Designing a small helical binder for a bacterial Roadblock/LAMTOR2 domain protein

This site mixes hydrophobic side chains with acidic ones and exposed backbone. A binder has to cover the greasy surface without stranding charges or hydrogen-bonding groups that would otherwise face water.

The target is a bacterial Roadblock/LAMTOR2 domain-containing protein: MPGLKDELQEVLTHLKRSAPEIKSSAFVSLDGLMLASALPSSTDEDAIAAMSATVLGLGERTTREFAVGELEQVYFKGGGGYIILQAAGDDGVLVAVTDESAKLGILFLLLSRTAEEIRIIVNRAIAPKVPPPPPQPEDRSSGPATGQSPSPWSP

The starting binder has 69 residues: SYSIETLVRVLREFAREHYGGTKRGERFFLWMKRILRQKGPEAMFNLFYNENADDGEAIALFLRLLREA

Predicted starting complex, target first:
């Protein structure tokens, strides 16, 4: 069964196909864990993940301080292109690195749609599942009814 | 049921054992802890399973740590 990483990797692959000006991409949790990447093999993924989470946090604080609503995007323009960080709510940040031919308005729309696809994938991965509960150290006294949780890790 | 504090300890020990104290392990722990605190134990369990679905050793370790807690 494909895991969360495999589903997210396919999203990044489709994104590259839809926008060839995207040279690199990644999806990073708010905690700095890279969950999927389409980056050059020499890339320090841990450093990029930590930096992306930090930038997102600063952006969220800044938009709140100036009362302009929830953060949607942060971008950096360099001489060779753009780095765009698209917020994906509580699930993380979608990072895209582009060449200078990128049209930001079009990319913001595409990245926003892609981020929503990612949120759907992550929410499915969190959704309740059905497993037997593990043994619990305190369960002998609780005696709650048999309406057992369907989670794989449920007590 | 397990307390939140017990689950946090289990997650920390899992990350230490499975990832060997790497930065990746530390970030995995923080991610699972945040999901646990924000969305509850069931969401954390489901995410753990989906992230480690093809890693039977990870699942076995986590189940053992839960049992010993």
């Amino acid at each position: 069964m494909p895991g969360l990483k495999d589903e997210l990797q396919e999203v990044l692959t489709h994104l590259k196909r839809s926008a060839p000006e995207i040279k690199s991409s990644a999806f990073v949790s708010l905690d700095g864990l890279m969950l999927a990447s389409a980056l050059p093999s020499s890339t320090d993924e841990d450093a990029i993940a930590a930096m992306s989470a930090t930038v997102l946090g600063l952006g969220e604080r800044t938009t709140r301080e100036f009362a302009v609503g929830e953060l949607e995007q942060v971008y950096f323009k360099g001489g060779g292109g753009y780095i765009i960080l698209q917020a994906a709510g509580d699930d993380g940040v979608l990072v895209a690195v582009t060449d200078e031919s990128a049209k930001l308005g079009i990319l913001f729309l595409l990245l926003s749609r892609t981020a929503e696809e990612i949120r759907i994938i992550v929410n499915r991965a969190i959704a309740p599942k059905v497993p037997p509960p593990p043994p619990q150290p305190e369960d002998r006294s609780s005696g709650p009814a048999t309406g057992q949780s369907p989670s794989p890790w449920s007590p | 049921s397990y307390s939140i504090e017990t689950l946090v300890r289990v997650l920390r020990e899992f990350a230490r054992e499975h990832y060997g104290g790497t930065k990746r392990g530390e970030r995995f722990f923080l991610w699972m802890k945040r999901i646990l605190r924000q969305k509850g134990p069931e969401a954390m369990f489901n995410l753990f399973y989906n992230e480690n679905a093809d890693d039977g050793e990870a699942i076995a370790l986590f189940l053992r740590l839960l049992r010993e807690a």

All structures and outcomes here are computed predictions, and none has been confirmed by experiment. Each trial alters the current lead and is compared with it. Target residues are marked as such; all others are the binder's.

Problem 1. R27 in helix 2 lies against target G32 and L33 and forms a salt bridge with target D46, while E51 in helix 3 grazes target L4. What does R27→N/E51→L do?

Solution. The score holds about level. In a shifted pose, N27 hydrogen-bonds to the target G32 backbone, L51 meets target K5, and R24 pairs with target E45. These gains may offset the lost salt bridge.

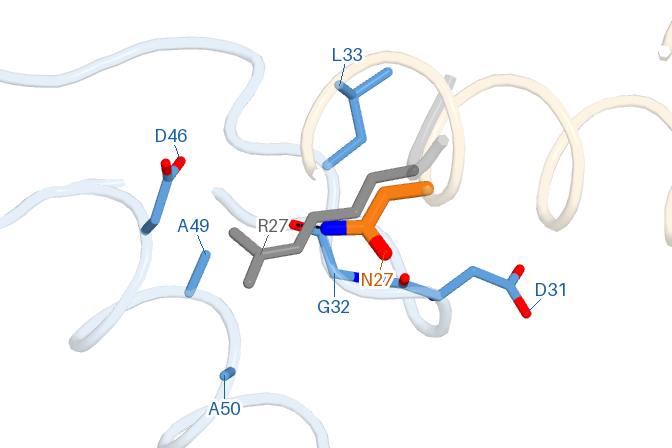
R27→N near target G32, L33 and D46, with the old side chain gray, the new one orange and target residues blue. The close-ups each come from a single predicted structure, whose polar contacts are dashed; only those that persist from model to model count as bonds in the text.

Problem 2. What if R27, the partner of target D46, undergoes R27→Q alone?

Solution. The variant ranks lower, with no reliable placement. Losing the charge may hurt, but cannot be the whole story, since neutral asparagine was tolerated alongside L51.

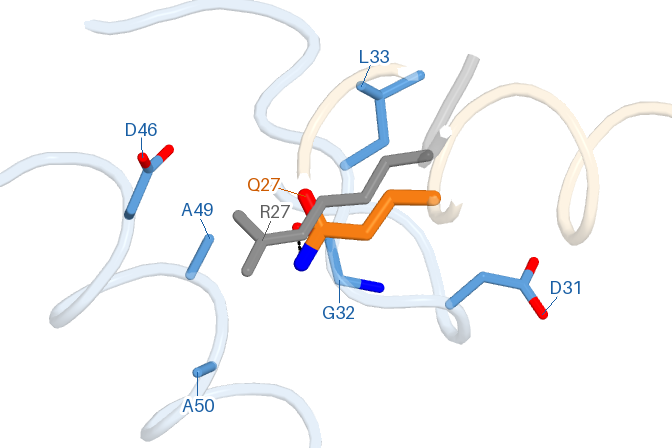
R27→Q near target G32, L33 and D46.

Problem 3. W31 in helix 2 rests on target L4, S29, D31, L33 and L35. How does W31→N fare?

Solution. It scores below the current lead, and its pose is uncertain. A small polar amide is probably a poor cover for these leucines.

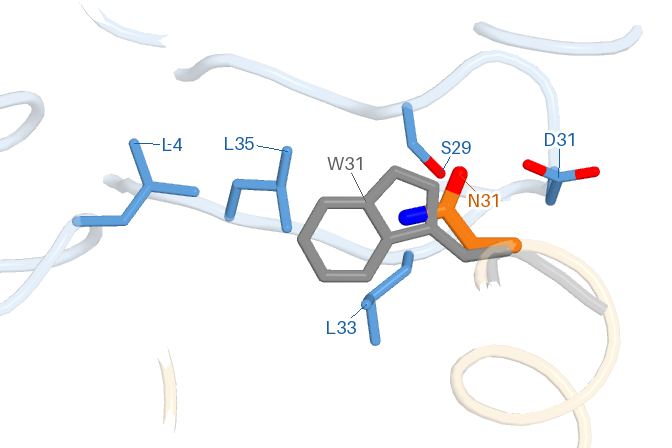
W31→N overlaid on the earlier pose, with target L4, L33 and L35.

Problem 4. In helix 2, K23 brushes target D46, R27 pairs with it, and L30 touches target D31. What follows from K23→F/R27→K/L30→I?

Solution. Predicted binding is far weaker, and no dependable pose emerges. Less positive charge near target D46 could contribute, but the three substitutions cannot be separated.

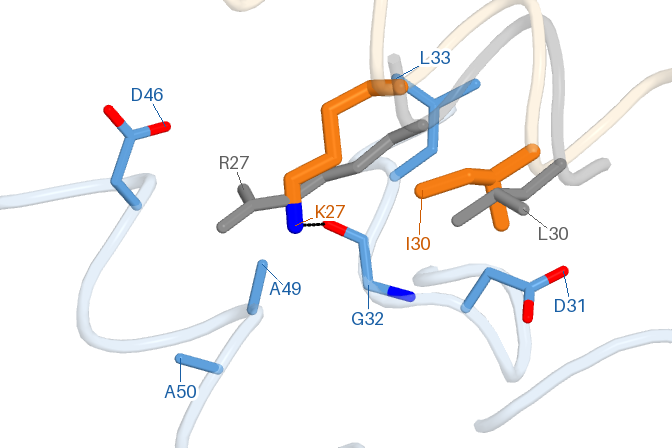
R27→K and L30→I near target D31, L33 and D46.

Problem 5. Y49 in helix 3 has no consistent target contact. Does Y49→H matter?

Solution. The ranking is essentially unchanged. Histidine finds no lasting partner either.

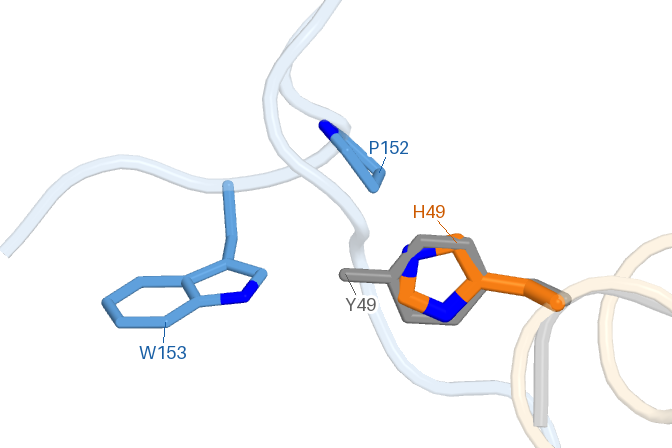
Y49→H near target P152 and W153.

Problem 6. W31 covers target L4, L33 and L35, among others. What happens with W31→M?

Solution. The two designs score alike. M31 keeps target D31, L33 and L35; elsewhere, N50 gains a backbone hydrogen bond to target L4 and R34 loses its bond to target D90. Given the asparagine result, hydrophobic character seems more important here than a ring.

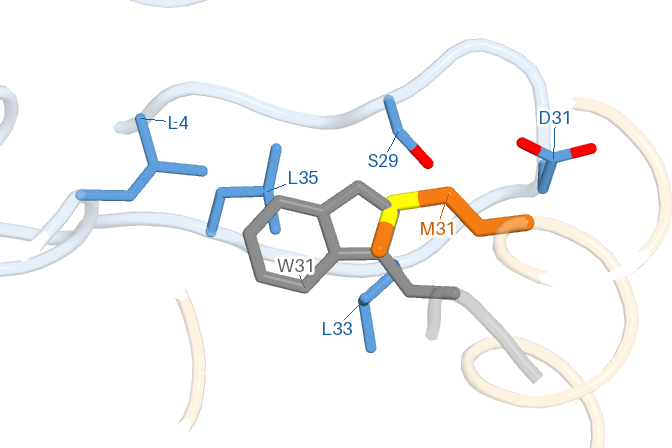
W31→M among target L4, L33 and L35.

Problem 7. Y49 lacks a regular partner on the target. What does removing its hydroxyl by Y49→F do?

Solution. The score hardly moves. The pose shifts and F49 just reaches target W153, suggesting a permissive, peripheral position.

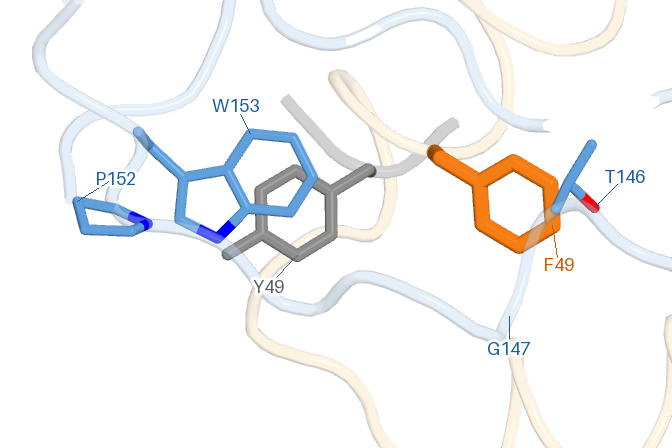
Y49→F near target P152 and W153.

Problem 8. R34 in helix 2 touches target L30, pairs with target D31 and hydrogen-bonds to the target D90 backbone. How does R34→T compare?

Solution. It ranks about equal. The binder resettles with T34 against target L35, and R27 and W31 against target K5. This alternative fit may compensate for the missing polar bonds.

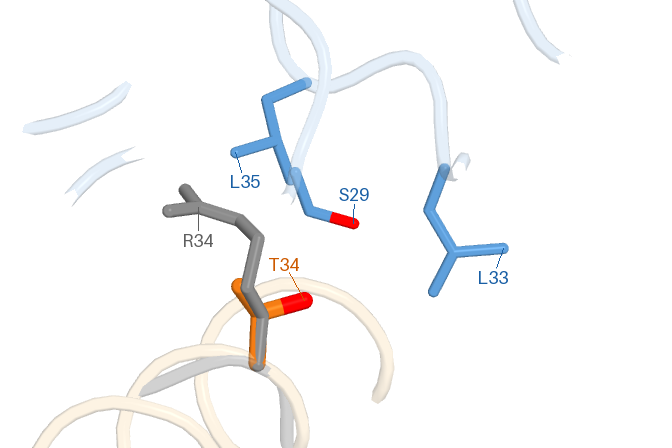
R34→T near target S29, L33 and L35, with the old binder overlaid on the new pose.

Problem 9. L30 contacts target D31, and F45 in helix 3 contacts target W153. What comes of L30→Y/F45→Y?

Solution. The pair is inferior by the score and cannot be placed with confidence. Either tyrosine might add unwelcome bulk or an unpaired hydroxyl.

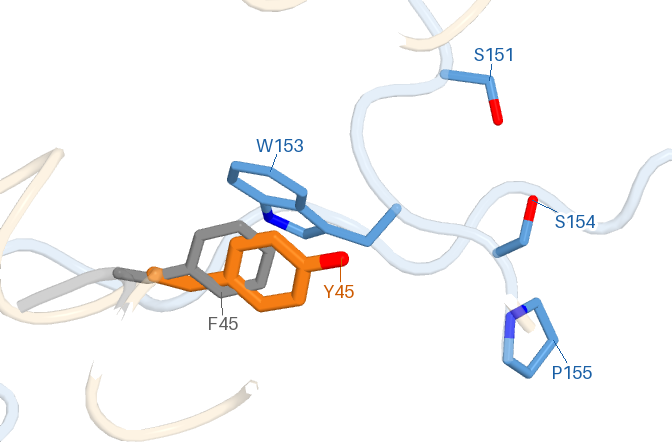
F45→Y near target W153 and S154.

Problem 10. Loop residue Y2 touches target Q136, and K39 in helix 2 touches target I126. N46 in helix 3 lies along target I126, A127 and P128, hydrogen-bonding to the backbone of the first. What does Y2→I/K39→L/N46→W do?

Solution. It ranks far lower, without a trustworthy pose. Replacing a snug backbone-binding amide with a bulky ring is a plausible cause, though it is not tested alone.

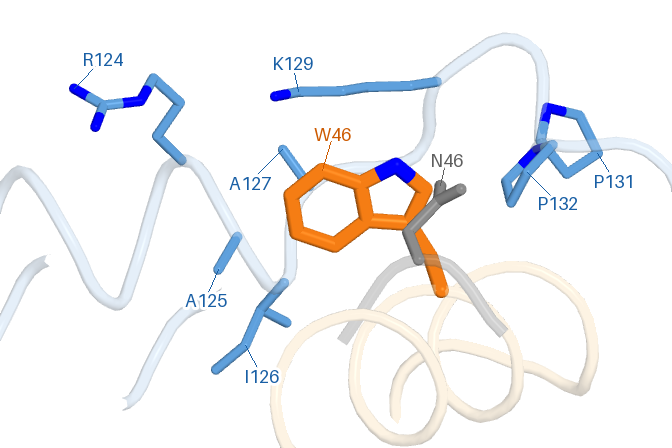
N46→W near target A125, I126 and A127.

Problem 11. Y2 touches target Q136, whereas L63 in helix 4 has no stable contact. How does Y2→M/L63→F score?

Solution. There is no clear difference. As the pose shifts, M2 disengages and F63 meets target Q136 and P152, perhaps an even trade.

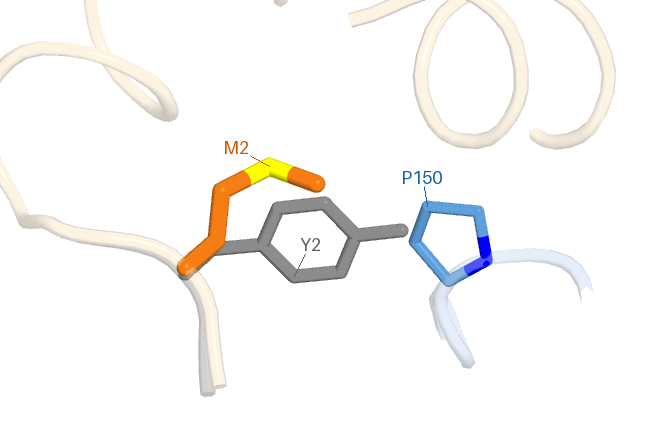
Y2→M near target P150, with the old binder overlaid on the new pose.

Problem 12. A43 in helix 3 only skims target I126. What is the effect of A43→L?

Solution. Predicted binding is weaker and the placement unreliable. Leucine may crowd the target segment that N46 binds.

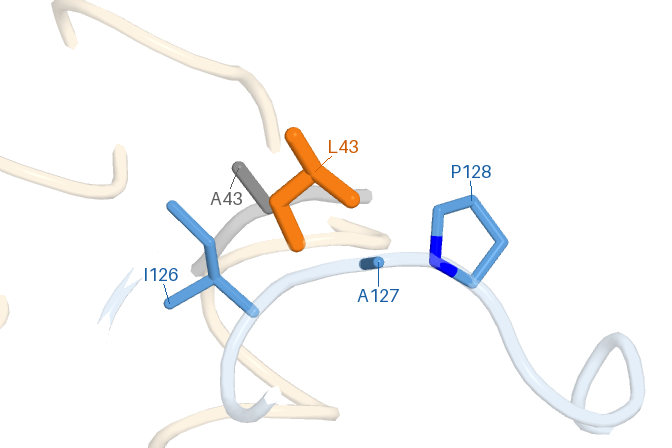
A43→L beside target I126, A127 and P128.

Problem 13. I59 in helix 4 makes no persistent target contact. What does I59→P bring?

Solution. The variant scores on a par with the current lead. The pose moves, but P59 stays out of the interface. Proline often disrupts helices, so this says little about folding stability.

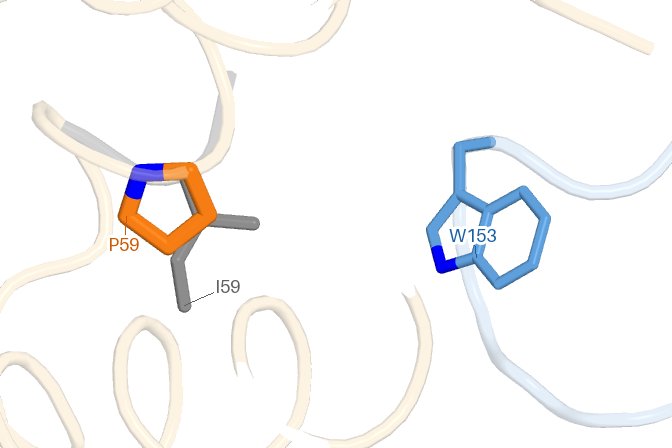
I59→P with target W153.

Problem 14. W31 sits on target L4, L33 and L35, while F48 in helix 3 has no regular target contact. How does W31→F/F48→L fare?

Solution. It ranks higher and becomes the current lead. In an adjusted pose, F31 holds target S29, D31, L33 and L35 but releases target L4; L48 stays unengaged. The smaller ring may seat better, although neither substitution is isolated.

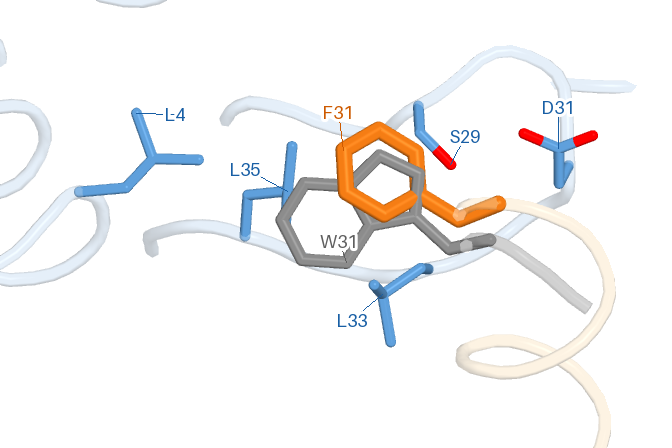
W31→F among target S29, L33 and L35.

Problem 15. E51 now lightly touches target L4 and K5. What does E51→M do?

Solution. Predicted binding is stronger, and M51 is carried forward. It lies against target L35, and N50 gains a backbone hydrogen bond to target L4. Methionine probably extends the hydrophobic cover beside F31. Leucine here brought no net gain, but came with R27→N and met target K5 instead.

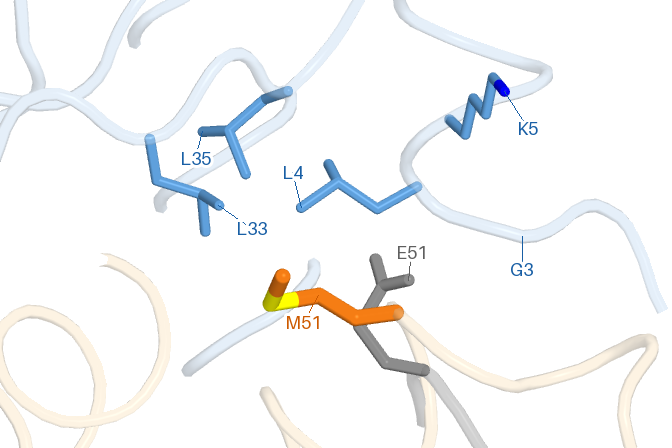
E51→M near target L4, K5 and L35.

Problem 16. L30 touches target D31, while R34 contacts target L30, pairs with target D31 and bonds to the target D90 backbone. What results from L30→Y/R34→I?

Solution. The variant scores far below the current lead and has no convincing pose. Y30 has now appeared in two lower-ranked designs, and R34→T was tolerated in the starting design. That casts suspicion on the tyrosine without clearing the isoleucine.

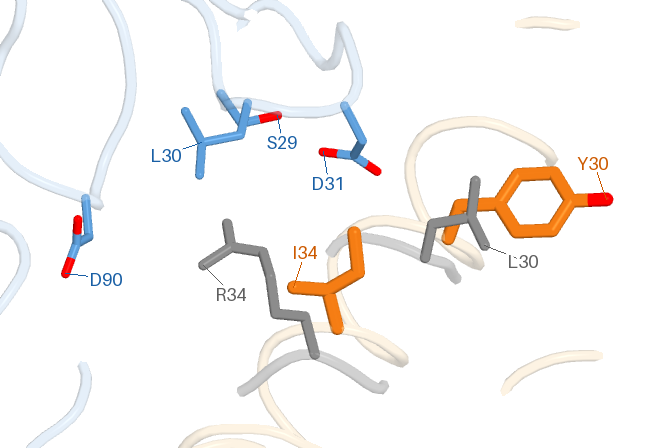
L30→Y and R34→I near target L30, D31 and D90.

Problem 17. K39 leans on target I126. Does the charge-preserving K39→R alter the ranking?

Solution. It is superior by the score and joins the current lead. R39 retains target I126 while adding a salt bridge to target D91 and a hydrogen bond to target N123. R27 also regains its salt bridge with target D46. Arginine's longer reach and multiple hydrogen-bond donors likely explain the local gains.

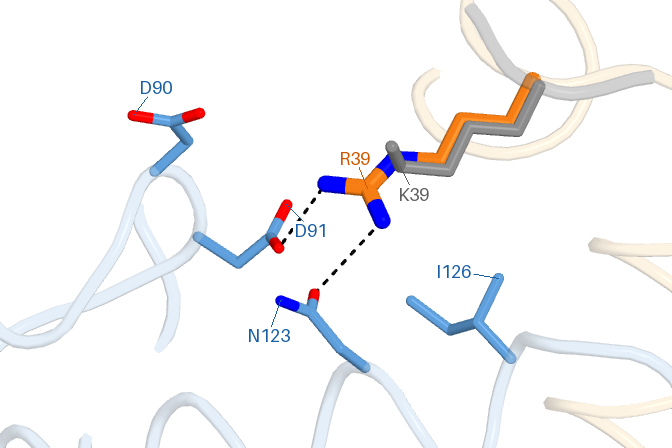
K39→R near target D91, N123 and I126.

Problem 18. Loop residue D54 sits near the like-charged target D6, while L48 and L63 have no lasting target contacts. What does L48→F/D54→N/L63→R do?

Solution. It ranks higher, and all three substitutions are kept. N54 hydrogen-bonds to target D6, R63 lies against target W153, and the restored F48 remains unengaged. R39 loses its bond to target N123, and F45 leaves target W153. Relieved repulsion and the new arginine contact may both help, but their shares are unknown.

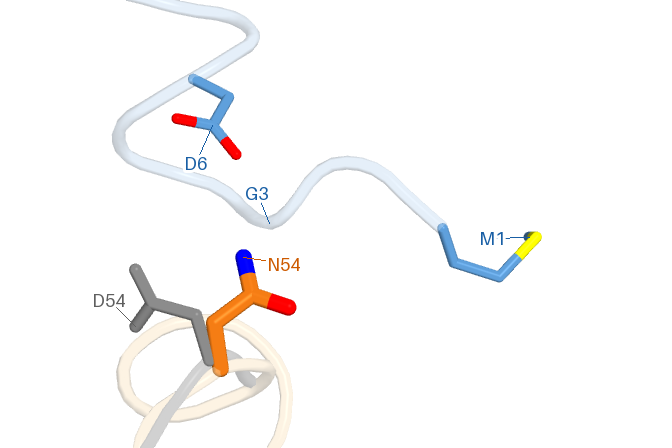
D54→N near target M1, G3 and D6, with the old binder overlaid on the new pose.

This last design is the best overall, ranking far higher than the start with a confidently predicted interface. It carries W31→F/K39→R/E51→M/D54→N/L63→R: SYSIETLVRVLREFAREHYGGTKRGERFFLFMKRILRQRGPEAMFNLFYNMNANDGEAIALFRRLLREA

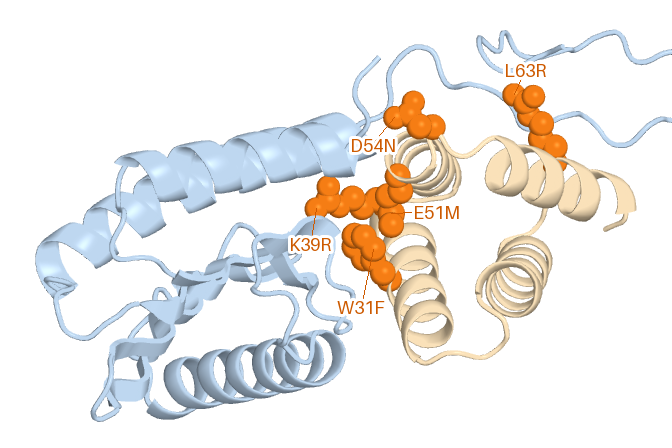
The final complex, with the target pale blue, the binder pale orange and side chains that differ from the start as orange spheres.

The predictions favor hydrophobic cover over target L33 and L35, supplied by phenylalanine at binder position 31 and methionine at 51. Around it, they favor arginines facing acids: R27 with target D46, R39 with target D91 and, less strictly, R34 with target D31 and D91. The amides of N46 and N50 suit the backbone of target A125 to A127, while I35 and L47 cover target I126. Neutral N54 by target D6 and R63 on target W153 have support only as part of a combined trial.

The predictions argue against asparagine at binder position 31, glutamine at 27 and a side chain as bulky as leucine at 43. On less direct evidence, they also disfavor tyrosine at 30, tryptophan at 46 and an acid at 54.